How can a small protein grip a surface that is partly greasy and partly polar? This site on 4a-hydroxytetrahydrobiopterin dehydratase from Clavispora lusitaniae combines a helix bearing aromatic and aliphatic side chains, a strand whose backbone offers hydrogen bonds, and loops containing histidines. A 78-residue minibinder meets it mainly with its second helix and third strand.

Target sequence: MKQTLTRLAARASALTREEITRELEIINKQLPNEHWSAQFHDSSSEIRATYKLKTFAKTWEFLNMIALQAQRLRHHPTITNTYNKIDLVITTHDAGNHVTDLDVKLAQAVHTAYAKNFVEQAPIKNESKNHNDSRASKIIEELTRKNGKK

Starting binder: MLRVKVSNEKDLERFKKLMEDIVENDPESIDGIEVKAELDTFEDIFKFMRISQKAQIEYEKKHGKPLPMRMTEKPKGQ

Predicted structure:
Amino acid sequence: MKQTLTRLAARASALTREEITRELEIINKQLPNEHWSAQFHDSSSEIRATYKLKTFAKTWEFLNMIALQAQRLRHHPTITNTYNKIDLVITTHDAGNHVTDLDVKLAQAVHTAYAKNFVEQAPIKNESKNHNDSRASKIIEELTRKNGKK
Amino acid sequence: MLRVKVSNEKDLERFKKLMEDIVENDPESIDGIEVKAELDTFEDIFKFMRISQKAQIEYEKKHGKPLPMRMTEKPKGQ
């Protein structure tokens, strides 16, 4: 009987409402605006987000990034795009249309990619007049610390 | 409202030609486009996304306004 051995992988389990709420709080904390929320129904659950980009070009870049994250994780959201707006709905069909760790993992990946690549960072302000000495050193120090740690 | 379903490779080719016609002609009889794609593979989803992206870019460049399109994509069976 070969089929027993091929089913050794752990299946994704439905998360509780409290677990979902806690995980979305962690995700949403990365940015000031609350992007992710959950919806609960009698026999299903889902997590949702809306993103608005400044231009069509940025919107398409983000859509492509979402699709790549979905491909990497082998878990695809429902994506609705209207002009510069992207609406995401994520649930696990194989778990009876309930939210699982897979859904949260995809939401985290999408939100991190958004935060890194589509939110304008405040420019590094350095008031030193010796820009070769102080400004360059500060930027290099930041990059060296970040890369050296992970 | 023009409603389009894309479920397979034949539908993808038909969708591509439709988008090309809309970009070229800017038909005033259509006040909006709703596209729903339910596709089997990531390859087909990516093809759908590229057709849509190209149409939106070319339409805005050529006509100076956004393509009035709402598109939804998901794997088949959801």

All structures and binding outcomes here come from computed models of the complex, not from measurements. Each round mutates the incumbent, the best design so far, and is compared with it.

## Round 1: D21K+F42I

Binder Asp21, in the first helix, has no stable target contact, while Phe42, in the second, lies against target Ala70, Gln71, Arg74 and His76. What does D21K+F42I do?

Prediction: The modelled interaction gets stronger, and both mutations enter the incumbent. Ile42 touches only target Gln71. Binder Met49 gains target Trp60, and binder Gln78 leaves target His93. A smaller residue at 42 may let the helix settle differently, but its effect cannot be separated from the charge reversal at 21.

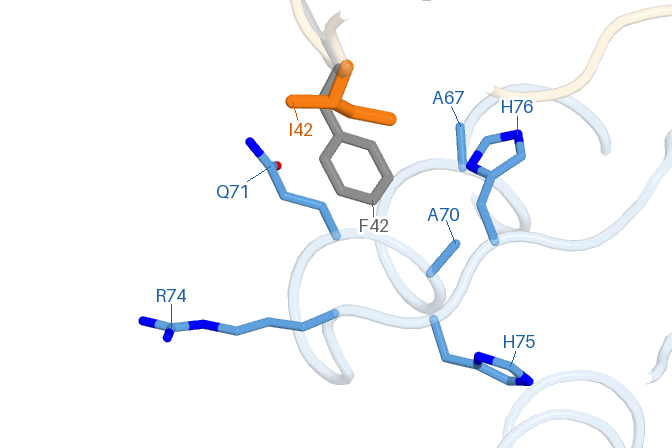
F42I near target Ala70, Gln71, Arg74 and His76, with the old side chain gray, the new one orange and target residues blue. These views use one predicted model apiece and draw its polar contacts as dashes; the text follows the consensus of the predictions, so the two can differ.

## Round 2: L67I

Leu67, in a binder loop, only grazes target Tyr83. Does the isomer swap L67I matter?

Prediction: Computed binding goes down sharply. Ile67 still grazes Tyr83, so its own contact explains little, though among other shifts binder Met49 loses target Trp60. Branching nearer the backbone may strain the loop.

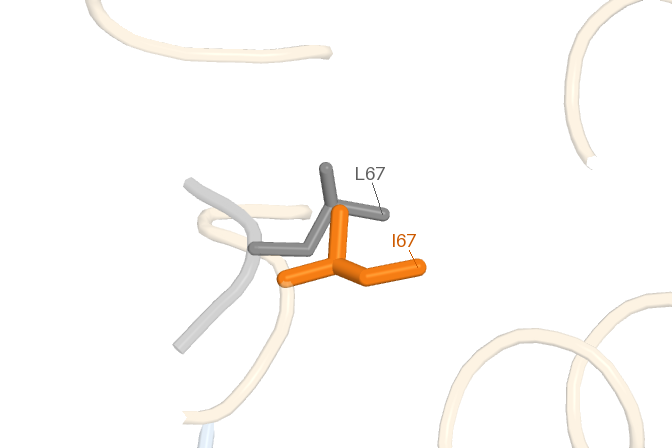
L67I, with no target residue near enough to draw.

## Round 3: S52M

On the binder's second helix, Ser52 rests against target Trp60. How does the longer, greasier side chain of S52M fare?

Prediction: The design ranks far lower. Met52 still meets Trp60, and binder Met71 gains target Leu63. The space beside the indole ring probably suits a small residue.

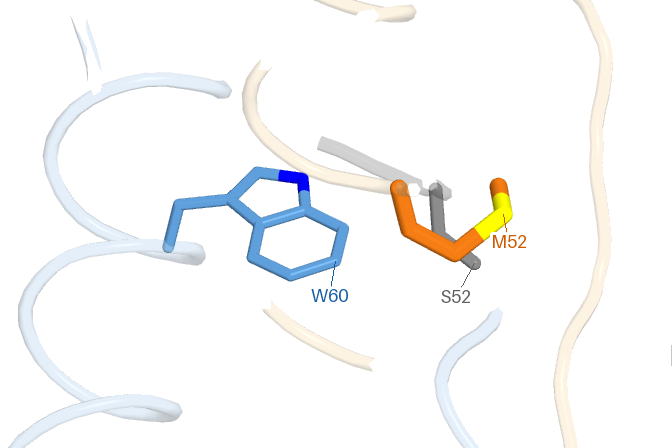
S52M beside target Trp60.

## Round 4: F46I+R70K

Binder Phe46 covers Ala67, Leu68 and Gln71 on the target helix, and binder Arg70 lies on Thr80 of the target strand. What follows from F46I+R70K?

Prediction: Predicted affinity is much lower. Lys70 keeps Thr80, but Ile46 has no lasting target contact, and binder Gln56 stops packing against target Trp60. Losing the ring's reach seems the likelier cause, although neither mutation is tested alone.

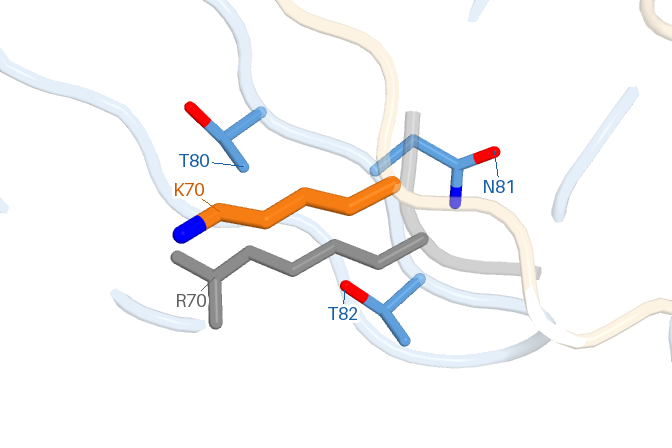
R70K beside target Thr80, Asn81 and Thr82.

## Round 5: L67M

Binder Leu67 makes only glancing contact with target Tyr83. What happens when L67M puts an unbranched chain there?

Prediction: Computed binding is essentially unchanged, and the incumbent keeps leucine. Met67 has no steady partner on the target. Taken with L67I, this suggests that the position matters more for loop shape than for direct contact.

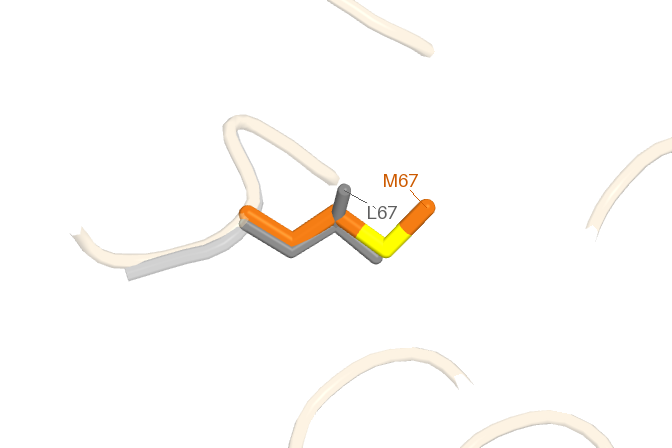
L67M, with no target residue within drawing range.

## Round 6: P68M+P75T

Binder Pro68 brushes target Tyr83 from the loop, and binder Pro75 sits against target His76 from the third strand. What is the effect of P68M+P75T?

Prediction: By the model, this design is far less likely to bind. Met68 packs against Tyr83, Thr75 keeps His76, and binder Arg70 gains a hydrogen bond to target Thr82, but binder Ile45 loses His76. One or both prolines may supply rigidity that extra contacts cannot replace.

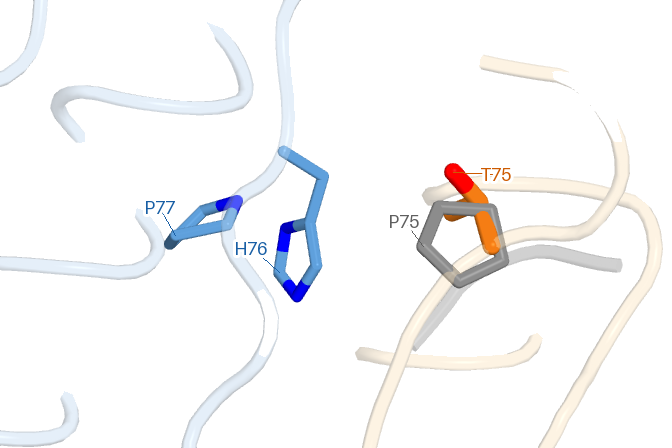
P75T next to target His76 and Pro77.

## Round 7: Q53R

Gln53, on the binder's second helix, leans on target Trp60. How does the site respond to the positive charge of Q53R?

Prediction: The modelled interaction gets much weaker. Arg53 stays on Trp60, while binder Phe46 loses target Gln71 and binder Gln78 regains target His93. These distant changes suggest that the larger side chain shifts the binder.

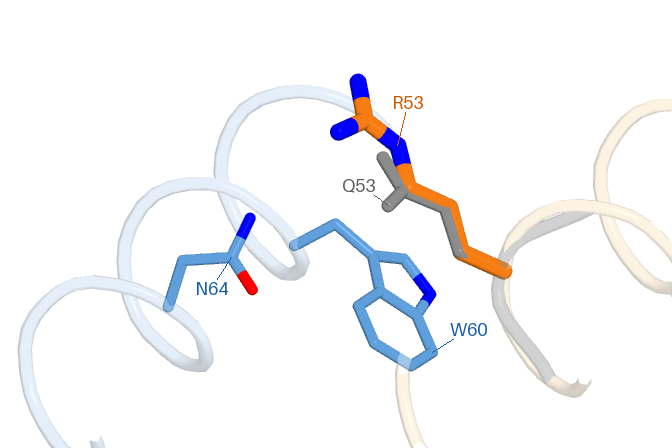
Q53R near target Trp60 and Asn64, with the old binder laid onto the new pose.

## Round 8: Q53Y+R70E

Binder Gln53 touches target Trp60, and binder Arg70 touches target Thr80. Where does Q53Y+R70E, adding a ring and reversing a charge, rank?

Prediction: It ranks far below the incumbent. Tyr53 reaches target Phe56 as well as Trp60, Glu70 keeps Thr80, and binder Glu60 hydrogen-bonds to target Tyr83. However, binder Ser52 and Gln56 lose their packing against Trp60, and binder Phe46 again leaves target Gln71. Bulk at 53 may unseat the helix, though the charge reversal could contribute.

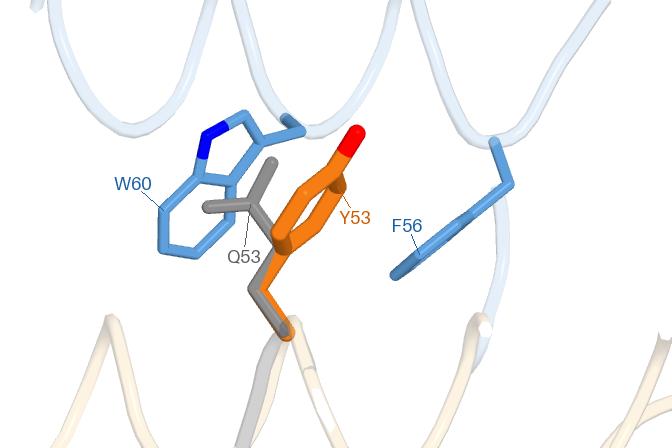
Q53Y near target Phe56 and Trp60, with the old binder superimposed on the new pose.

## Round 9: M49L

Binder Met49 nestles among Trp60, Leu63 and Ala67 of the target helix. What comes of M49L, one hydrophobic residue for another?

Prediction: Computed binding falls steeply. Leu49 only skims those residues. Methionine's longer, flexible chain probably reaches into this patch in a way that branched leucine cannot.

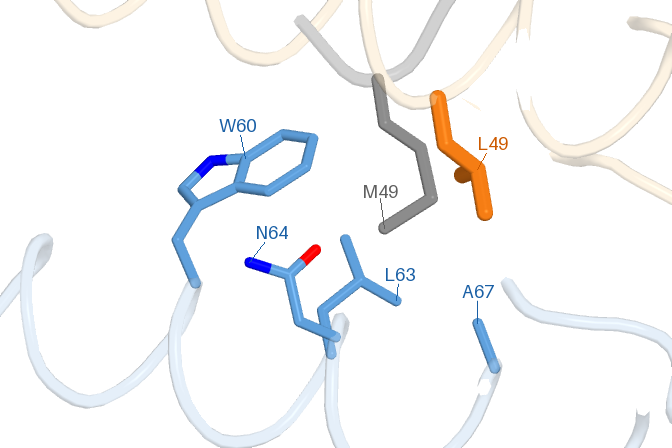
M49L facing target Trp60, Leu63, Asn64 and Ala67.

## Round 10: F46Y+E73M

Binder Phe46 contacts target Ala67, Leu68 and Gln71. Binder Glu73 hydrogen-bonds to target His76 and meets target Ile79 through both packing and a backbone hydrogen bond. What does F46Y+E73M bring?

Prediction: Predicted affinity is lower. Tyr46 gains hydrogen bonds to Gln71 and the Ala67 backbone but loses Leu68. Met73 keeps both links to Ile79 without the His76 bond, and binder Gln56 loses its packing against target Trp60. The new bonds may not repay stripping water from the hydroxyl, but either mutation could be responsible.

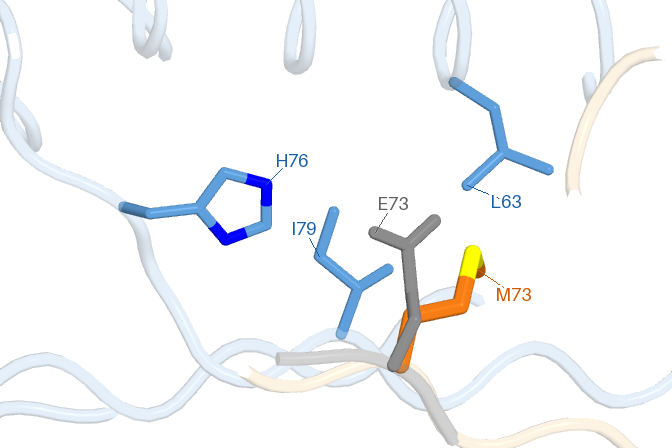
E73M among target Leu63, His76 and Ile79.

## Round 11: I45M

From the binder's second helix, Ile45 presses on target His76. Does the added flexibility of I45M help or hurt?

Prediction: The design becomes much less likely to bind, by the model. Met45 retains His76, but packing is lost between binder Met49 and target Ala67, and between binder Glu73 and target Ile79. Isoleucine may brace those other binder side chains.

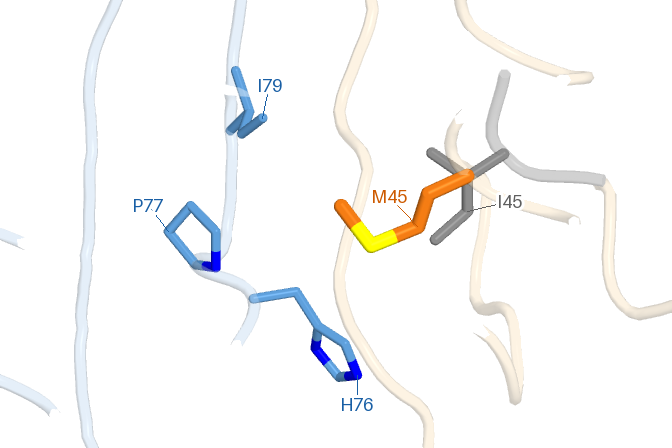
I45M near target His76, Pro77 and Ile79.

## Round 12: R50Q

Binder Arg50 sits on the second helix without a consistent target contact. What happens when R50Q removes its charge?

Prediction: The mutant ranks lower. Gln50 also lacks a steady partner, and binder Ile42 gains target His76. The contacts do not explain the decline.

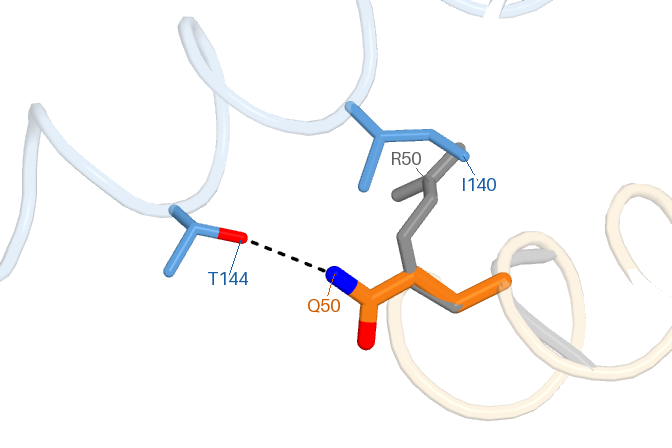
R50Q with target Ile140 and Thr144, the old binder overlaid on the new pose.

## Round 13: Q56N

Binder Gln56 both packs against target Trp60 and hydrogen-bonds to it. How does Q56N, the same amide on a shorter chain, compare?

Prediction: Predicted affinity is far lower. Asn56 keeps the packing but loses the bond, and binder Met49 also leaves Trp60. New links from binder Gln53 to target Asn64 and from binder Arg70 to target Thr82 do not compensate. The amide apparently needs glutamine's reach.

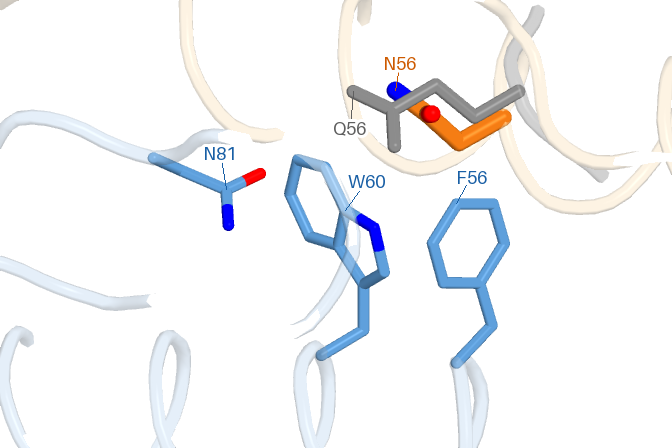
Q56N among target Phe56, Trp60 and Asn81.

## Round 14: E60Q+P68G

Binder Glu60 lightly touches target Phe56, as binder Pro68 does target Tyr83. What results from E60Q+P68G?

Prediction: The modelled interaction weakens. Gln60 still brushes Phe56, and Gly68 has no stable target contact. Binder Ile42 gains target His76, and binder Gln53 hydrogen-bonds to target Asn64. A looser loop would fit both rounds that replace Pro68, but neither isolates that change.

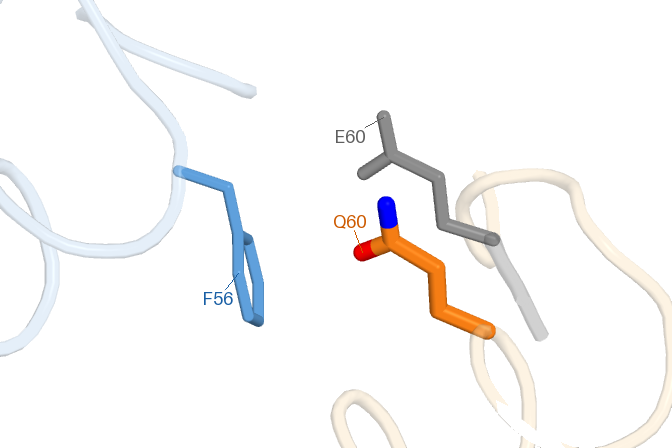
E60Q beside target Phe56.

## Round 15: T72L

Thr72, on the binder's third strand, hydrogen-bonds to target Thr80. How does the nonpolar replacement T72L fare?

Prediction: Computed binding goes far down. Leu72 rests on target Thr78, the Thr80 bond disappears, and binder Met49 loses target Trp60. Threonine's hydroxyl and its preference for strands probably both suit this position.

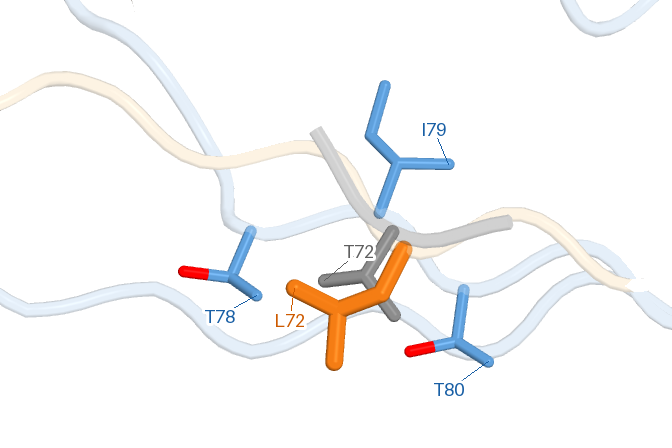
T72L alongside target Thr78, Ile79 and Thr80.

## Round 16: E73W

Binder Glu73 hydrogen-bonds to target His76, and it packs and pairs backbones with target Ile79. What does the large aromatic ring of E73W do?

Prediction: Predicted affinity is higher, and the mutation joins the incumbent. Trp73 gives up the His76 bond, keeps both links to Ile79 and adds packing against target Leu63 and Asn81. The broad indole plausibly fills space between the target's helix and strand. Methionine here, in round 10, makes neither added contact.

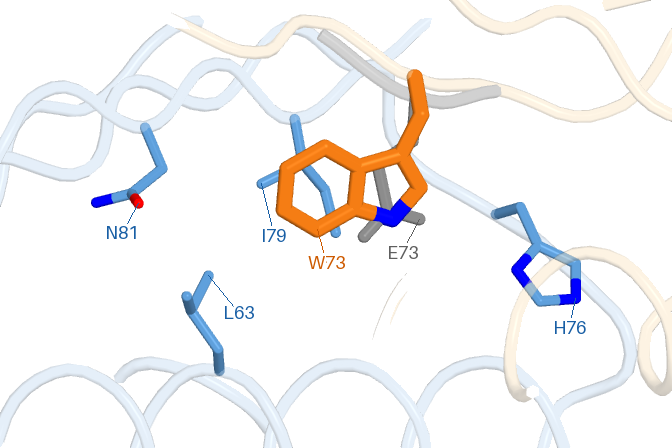
E73W among target Leu63, His76, Ile79 and Asn81.

## What the predictions favor

The best design carries D21K+F42I+E73W. It ranks far higher than the start, and its interface is predicted with confidence.

Final binder: MLRVKVSNEKDLERFKKLMEKIVENDPESIDGIEVKAELDTIEDIFKFMRISQKAQIEYEKKHGKPLPMRMTWKPKGQ

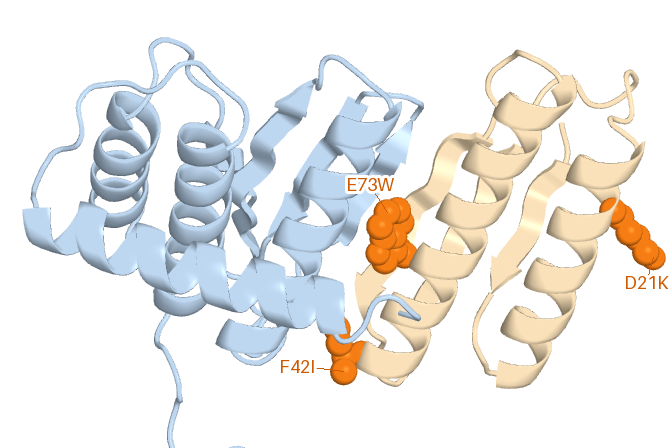
The final complex, with the target pale blue, the binder pale orange and side chains that differ from the start as orange spheres.

Against the target helix, the predictions favor closely fitted side chains. Flexible binder Met49 reaches target Trp60, Leu63 and Ala67. Around that tryptophan, the binder does best with small Ser52, modestly sized Gln53, and Gln56, which is long enough to hydrogen-bond. Isoleucine is preferred at binder position 45, perhaps as a brace. Support for binder Phe46 and Ile42, both on target Gln71, comes only from paired mutations.

Along the target strand, the favored design pairs the backbones of binder Met71 and Trp73 with target Asn81 and Ile79. It offers a hydroxyl at binder position 72 for target Thr80, and a broad aromatic ring at 73 that reaches target Leu63.

The predictions argue against extra bulk at binder positions 52 and 53, shorter reach at 49 and 56, isoleucine at 67, leucine at 72, glutamine at 50 and, less certainly, replacing the prolines at 68 and 75. They also discourage judging a mutation by its new contacts alone, since several lower-ranked designs gain contacts while loosening their hold on target Trp60.